Reading a nanobody interface on MIB2

How does a protein grip a surface that is acidic in one place, greasy in the next and basic just beyond? That is the problem posed by this site on the E3 ubiquitin-protein ligase MIB2 from Ascaridoidea, where a glutamate-bearing helix runs into loops of mixed hydrophobic and charged residues. Every structure and effect discussed here comes from computation, not experiment.

The target sequence: MAPVPLDRNFNVDKMNICSFNCDGNLADILFMPCGHRVVCSKCVLNTSLHRCPKCYQHILSAINPRGEKVEIGSNVTKSMVDEKGRKDLAESKKVFDEAEIQKIAEEAAEKAKEAAEKEKNELIRELQMKLEQLELEVYCAICMEQRCSVLFQCGHKACTECSNAARLKLCHICREPITRRTRIFT

The starting nanobody: DVQLVESGGGSVQAGGSLRLSCAASGRTVGIRAMAWFRQAPGKEREFVVAIYLRLGTTSYADSVKGRFTISVDNAKDTVYLQMNSLKPEDTAVYYCAARAVSPDLTTGYDYWGLGTQVTVSS

Predicted complex (target, then binder):
């Protein structure tokens, strides 16, 4: 008996019954990547499907309740080969248009290139933000030019020139009066 | 290498506005911060504003706070300086500067533009 229940609050009107001509079997075949269950294990073998009948997304694989991949339409393909094997060899060459296959391959390669470029650009952006965060810890926040070399009593820092008492009387970060300036090594 | 080109300078009456642009080209991916400096004749170079490009953290010189605004167009590797309520004291050559990633965490800005003249008349 299958470990997966039919439904926790099963409703007969909401049963996923196979969408094809069968004996009312449950739709227990999982289509990937869409995740829909619309056909039974029997019909999946007897029907030539390329797209999910519910969402029309391309079917890349079909998985039975045991977690095994099944070949969609395998019974249809076997019957045709057995009946017409020699005649269909020549005609199947006509069906396989190498120019169309090349276009599909080129389109898939371009999509993969675009996805990889997008991922690369996202990583670059993330690294740039991390570098700027590190610079905020090291460089003076006033000029963004020189390293911090002076520590204030409030814990905030600035470079020697920007921290000059004649120029800066209040901390630029917290606005506390600066009462102590300690040289630091950075 | 990185090249910085300023534009948008010119002459304007006091109280007017100008918008400077600094376009970065070359190997710009490593630039972390950009700044504007200015130098009037016979005076030392003066800090105006700086920005961290991705974080957007800014620092303005006190003399320009509330009047100048820096912004970034990362898609074009360009920073802008919107200068409002201009005063004759703002007359200077304005330089764009940039700091790139350095293994040694060096001080200063590594790249400088040639500058653009801003003249504010009474």
């Amino acid at each position: 008996m299958a470990p997966v229940p039919l439904d926790r609050n099963f409703n007969v009107d909401k049963m996923n019954i196979c969408s094809f001509n069968c004996d009312g079997n449950l739709a227990d075949i999982l289509f990937m990547p869409c995740g829909h269950r619309v056909v039974c294990s029997k019909c999946v073998l007897n029907t030539s499907l390329h797209r999910c009948p519910k969402c029309y997304q391309h079917i890349l694989s079909a998985i039975n309740p045991r977690g095994e991949k099944v070949e969609i339409g395998s019974n249809v393909t076997k019957s045709m080969v057995d009946e017409k094997g020699r005649k269909d060899l020549a005609e199947s060459k006509k069906v396989f248009d190498e120019a169309e296959i090349q276009k599909i391959a080129e389109e898939a390669a371009e999509k993969a290139k675009e996805a990889a470029e997008k991922e690369k650009n996202e990583l670059i952006r993330e690294l740039q933000m991390k570098l700027e965060q590190l610079e905020l810890e090291v460089y003076c926040a006033i000029c963004m030019e020189q390293r911090c070399s002076v520590l204030f009593q409030c814990g905030h820092k600035a470079c020697t020139e920007c921290s000059n008492a004649a120029r800066l009387k209040l901390c630029h970060i917290c606005r506390e009066p600066i009462t102590r300036r300690t040289r630091i090594f950075t | 290498d990185v090249q910085l080109v300023e534009s948008g300078g010119g002459s304007v009456q006091a109280g007017g506005s100008l918008r400077l642009s600094c376009a970065a080209s070359g190997r710009t991916v490593g630039i972390r911060a950009m700044a504007w400096f200015r130098q009037a004749p016979g005076k030392e170079r003066e800090f105006v504003v700086a920005i961290y490009l991705r974080l957007g953290t800014t620092s303005y010189a006190d003399s320009v706070k509330g009047r100048f605004t820096i912004s970034v167009d990362n898609a074009k590797d360009t920073v802008y300086l919107q200068m409002n309520s201009l005063k004759p004291e703002d007359t200077a050559v304005y330089y764009c500067a940039a700091r790139a990633v350095s293994p040694d965490l060096t001080t200063g800005y590594d790249y400088w533009g040639l500058g653009t003249q801003v003249t504010v008349s009474s």

Numbering is sequential along each chain and follows no antibody scheme. Substitutions are always in the binder, and each variant is compared with the template, the best design so far.

How should V29W/R54I/T106Q rank against the template? Far below it in predicted binding. The variant finds no reliable pose. In the template, the backbones of V29 in CDR1 and T106 in CDR3 hydrogen-bond to target Q128 and Y139 respectively, while R54 in CDR2 bonds to Q128 and lies against M129 and E132. Isoleucine lacks arginine's reach and polar tip, but the blame cannot be divided.

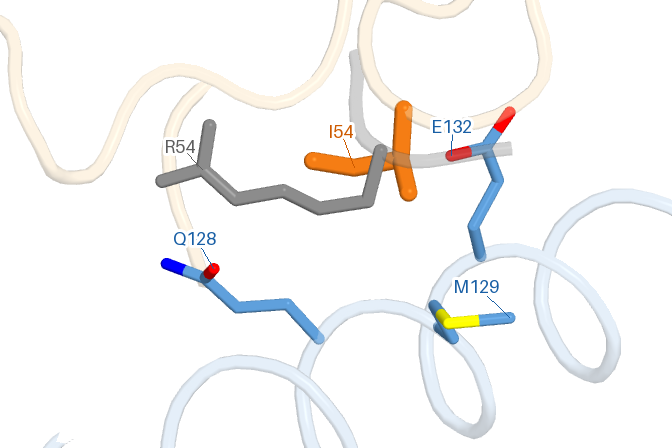
R54I beside Q128, M129 and E132, with the old side chain gray, the new one orange and target residues blue. The close-ups each come from a single predicted structure, whose polar contacts are dashed; a bond that most other predictions lack is treated as absent in the text.

True or false: Y52E/S59I/Y109V would outperform the template. False, it is predicted to do much worse. No convincing complex forms. Binder Y52 rests on target E132, E135, L136 and M144, while S59 and Y109 hydrogen-bond to the backbones of I142 and C143. A glutamate among glutamates is a plausible culprit, though it is not isolated.

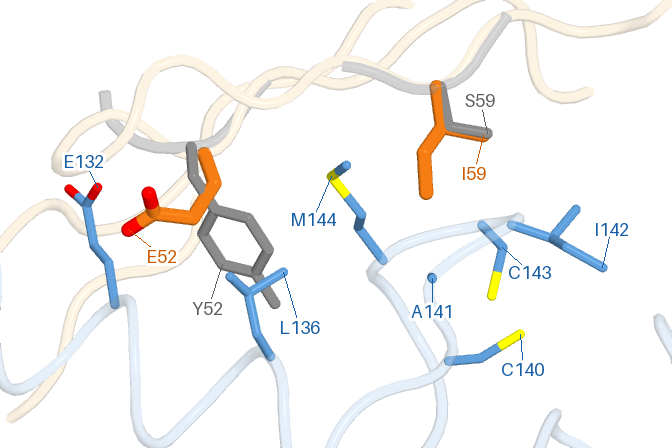
Y52E and S59I with target E132, L136, I142 and M144.

Does R99E leave binding intact? No, the prediction is severely impaired. In CDR3, R99 forms a salt bridge with target E135, leans on Y139 and hydrogen-bonds to the M144 backbone. Reversing the charge presumably turns attraction into repulsion, and the pose becomes uncertain.

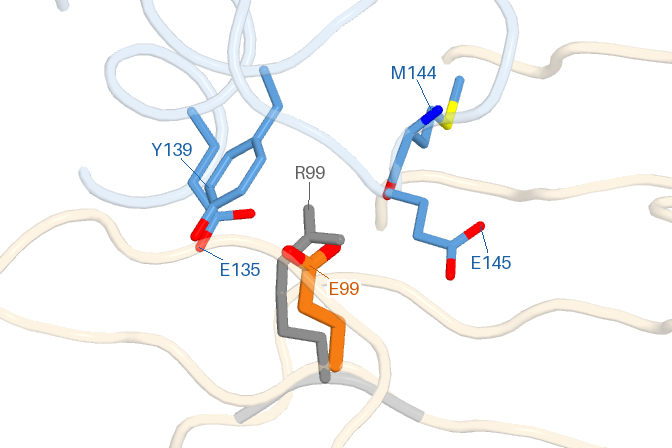
R99E with target E135, Y139 and M144.

Judge R99Y: does binding drop? Yes, the computed drop is steep. Tyrosine could in principle stack on target Y139 and donate a hydrogen bond, yet no dependable pose emerges. Avoiding a negative charge is evidently not enough; the position seems to need arginine's positive charge or its long, flexible reach.

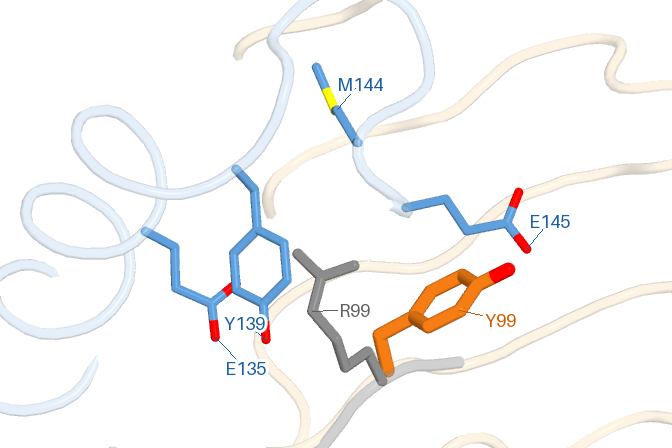
R99Y with target E135, Y139 and M144.

Where should S59I rank? Above the template, by prediction. In CDR2, serine's contact with target I142 gives way to isoleucine nestling against A141 and H172, and the pose shifts. Binder Y60 now pairs backbones with H172 and touches R175, and D62 reaches L168. In exchange, A50 and T57 leave target M144, and R99 leaves Y139. The gain probably comes from bringing the framework against another loop. S59I is carried forward, and its success points suspicion at its companions in Y52E/S59I/Y109V.

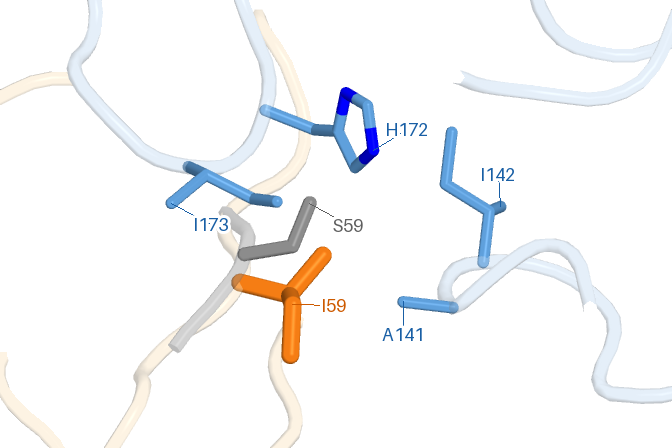
S59I with target A141, I142, H172 and I173.

True or false: V29I/L55T/G108Y would beat this new template. False, its expected binding is far weaker. The model cannot place it with confidence. In the template, V29 bonds through its backbone to target Q128, L55 in CDR2 lies along E132 and Q133, and G108 in CDR3 pairs backbones with M144. Branching or bulk could disturb any of these close approaches.

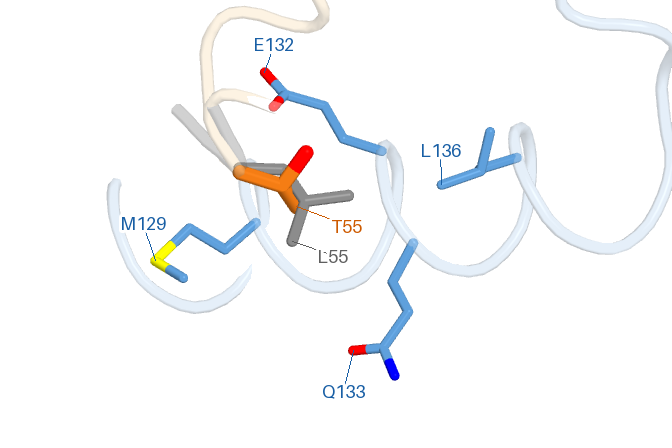
L55T with target M129, E132, Q133 and L136.

Does L53I preserve binding? Yes, the prediction is essentially untouched. This CDR2 residue only grazes target E132, whether as leucine or isoleucine, so exchanging isomers probably has little to act on. The template stays.

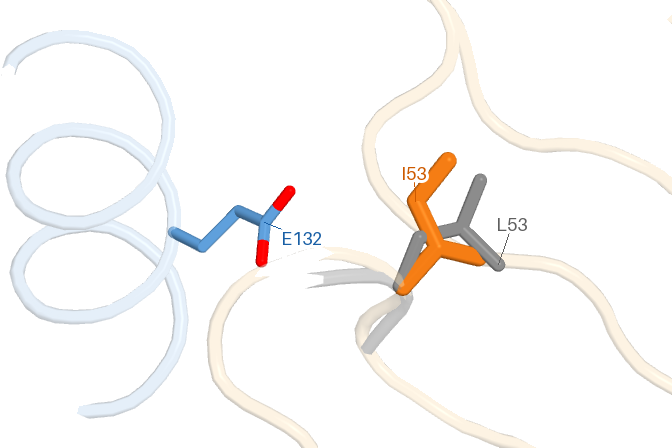
L53I with target E132.

Consider V29F/Y52N/T107S: does binding fall? Yes, it is predicted to fall sharply. No clear pose survives. Asparagine is too small to cover target E132, L136 and M144 as the Y52 ring does, which may matter most. But V29 at Q128 also gains bulk, and T107, which rests on E145, loses a methyl group.

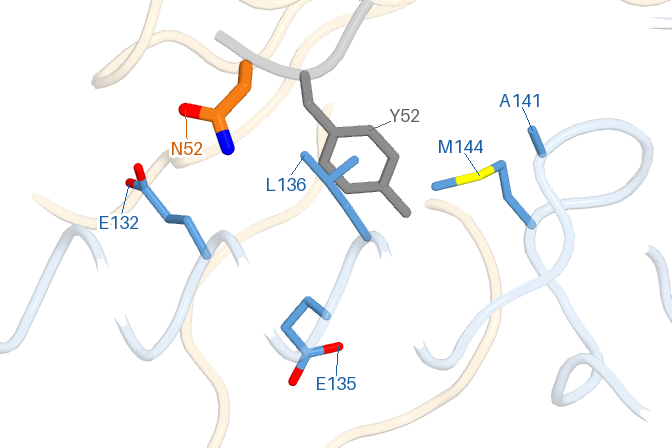
Y52N with target E132, L136, A141 and M144.

How should I31L/R32D/L55I be ranked? Far below the template in modelled binding. Its placement is unresolved. In CDR1, I31 merely brushes target E132, but R32 lies on L131 and E132 and forms a salt bridge with E135. Aspartate would face that acidic helix with the same charge, a likely cost, although reshaping L55 beside Q133 may contribute.

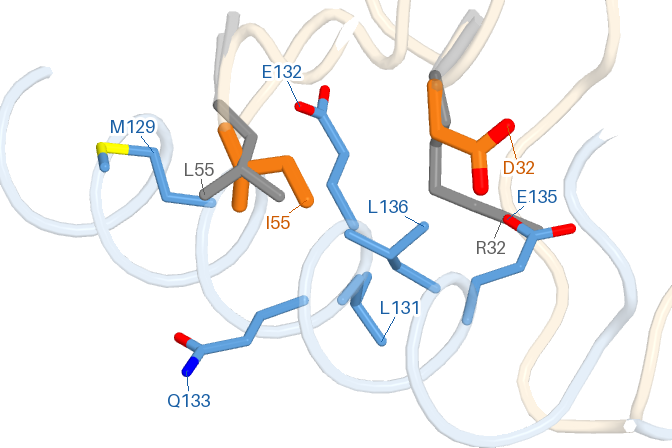
L55I and R32D with target L131, E132, Q133 and E135.

True or false: G108Y alone would outperform the template. False, it is expected to underperform badly. Glycine's backbone hydrogen-bonds to that of target M144, and with tyrosine there is no trustworthy pose. Such a close approach probably leaves no room for a ring. This substitution could by itself account for the V29I/L55T/G108Y result.

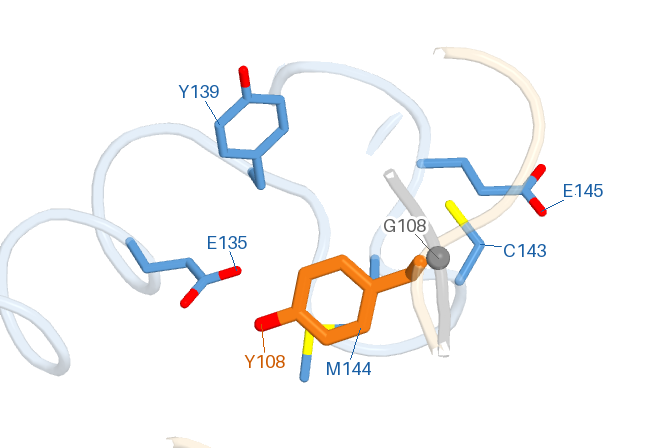
G108Y with target Y139, M144 and E145.

Does V29I/Y52P/Y109N leave binding intact? No, computed binding suffers heavily. Alongside the change near target Q128, the variant removes both the Y52 and Y109 rings from M144, and proline also constrains the CDR2 backbone. Uncovering the methionine may be why no firm pose appears, but these effects are inseparable.

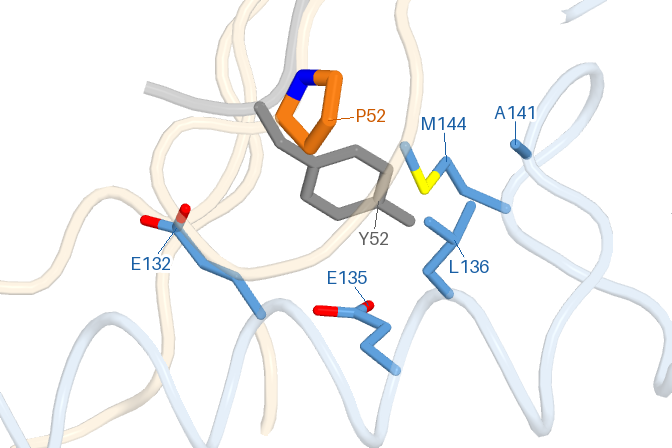
Y52P with target E132, L136, A141 and M144.

Judge V29D: does binding drop? Yes, drastically in the prediction. The pose is no longer well defined. Valine's contact with target Q128 uses its backbone, which aspartate also has, so the contacts do not explain this. A negative charge near an acidic helix is one possibility.

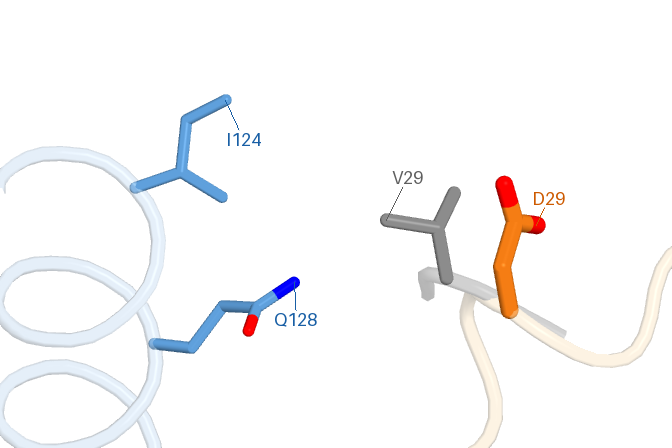
V29D with target I124 and Q128.

Where does L53I/I59A/D110R rank? Above the template in predicted binding. I53 now makes a backbone hydrogen bond to target E132, and A59 keeps H172 while releasing A141. Binder Y52 picks up A141, A33 meets M144 and T57 reaches I173. R110 in CDR3 makes no lasting contact, just like the aspartate before it, though its charge might suit the acidic helix from a distance. L53I was neutral alone, and no substitution can claim the gain. All three are carried forward.

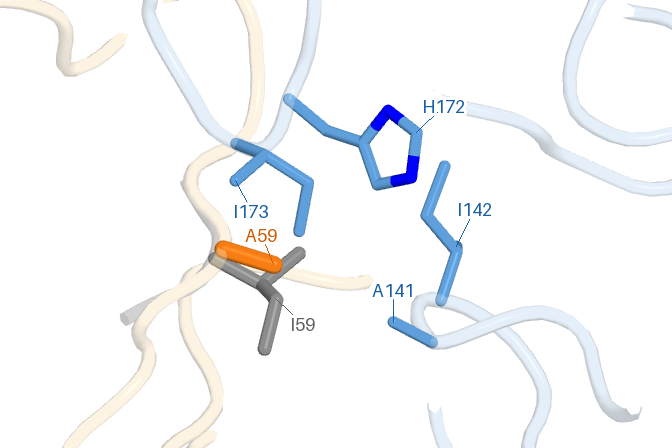
I59A with target A141, I142, H172 and I173.

True or false: A59D would improve on this template. False, it is modelled as far worse. Alanine sits against target H172, near hydrophobic A141, I142 and I173, and aspartate yields no settled pose. Since serine, isoleucine and alanine are all accommodated, the cost of burying a charge is a likelier explanation than size.

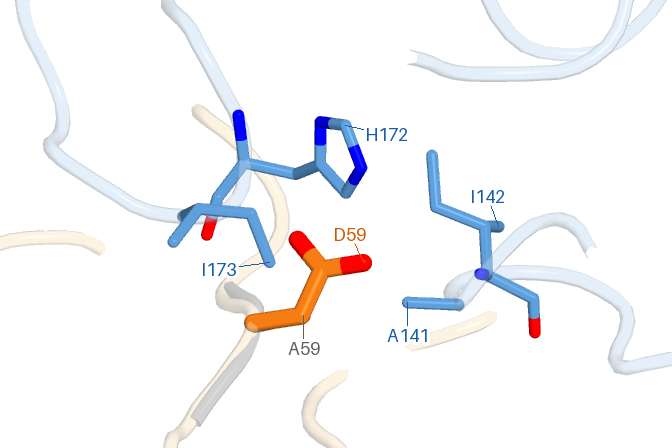
A59D with target A141, I142, H172 and I173.

Does V29N keep binding intact? Yes, predicted binding is about the same. Asparagine retains the backbone hydrogen bond to target Q128. It resembles aspartate in shape, which suggests that charge was the trouble with V29D, although that variant had an earlier template. V29 stays.

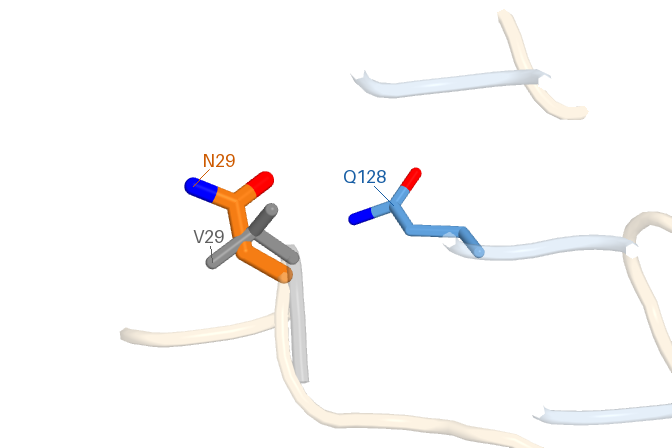
V29N with target Q128.

Consider Y52W/R54S/G108A: does binding drop? Yes, by a large predicted margin. W52 touches the same target residues as tyrosine. S54 hydrogen-bonds to Q128 and E132 but cannot keep arginine's salt bridge to E132. A108 loses the backbone pairing with M144, and nearby T107 leaves E145 while Y109 loses its bond to I142. Binder A33 also leaves M144, though S54 and L55 gain M129. The lost salt bridge and a displaced CDR3 are both plausible causes.

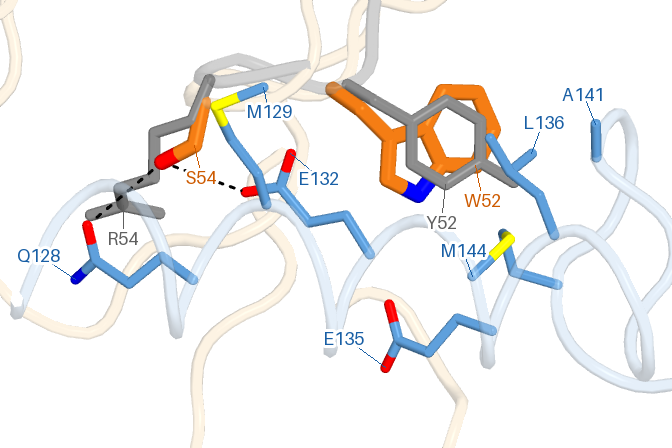
Y52W and R54S with target Q128, E132, L136 and M144.

The best design overall is therefore the L53I/I59A/D110R variant. It differs from the start by L53I/S59A/D110R and is predicted to bind far better, with a confidently modelled interface.

Its sequence: DVQLVESGGGSVQAGGSLRLSCAASGRTVGIRAMAWFRQAPGKEREFVVAIYIRLGTTAYADSVKGRFTISVDNAKDTVYLQMNSLKPEDTAVYYCAARAVSPDLTTGYRYWGLGTQVTVSS

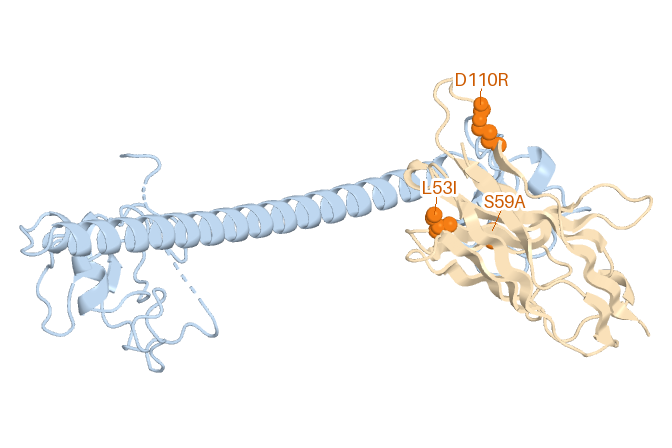
The whole complex, with the target pale blue, the binder pale orange and side chains that differ from the start as orange spheres.

What, then, does this target want? The predictions favor positive charge facing its helix, with binder R99 and R32 at E135 and R54 at E132; only R99 is tested alone. They favor aromatic cover for target M144 from binder Y52 and Y109, though this rests on combined substitutions, and glycine at 108, where the backbones meet. At binder position 59 they favor a nonpolar side chain against target H172, in a pose that lets framework Y60, D62 and K65 engage the loop from L168 to R175. Binder position 53 accepts leucine or isoleucine, and 29 accepts valine or asparagine. The predictions argue against acidic residues at 29, 59 and 99, and against tyrosine at 99 or 108.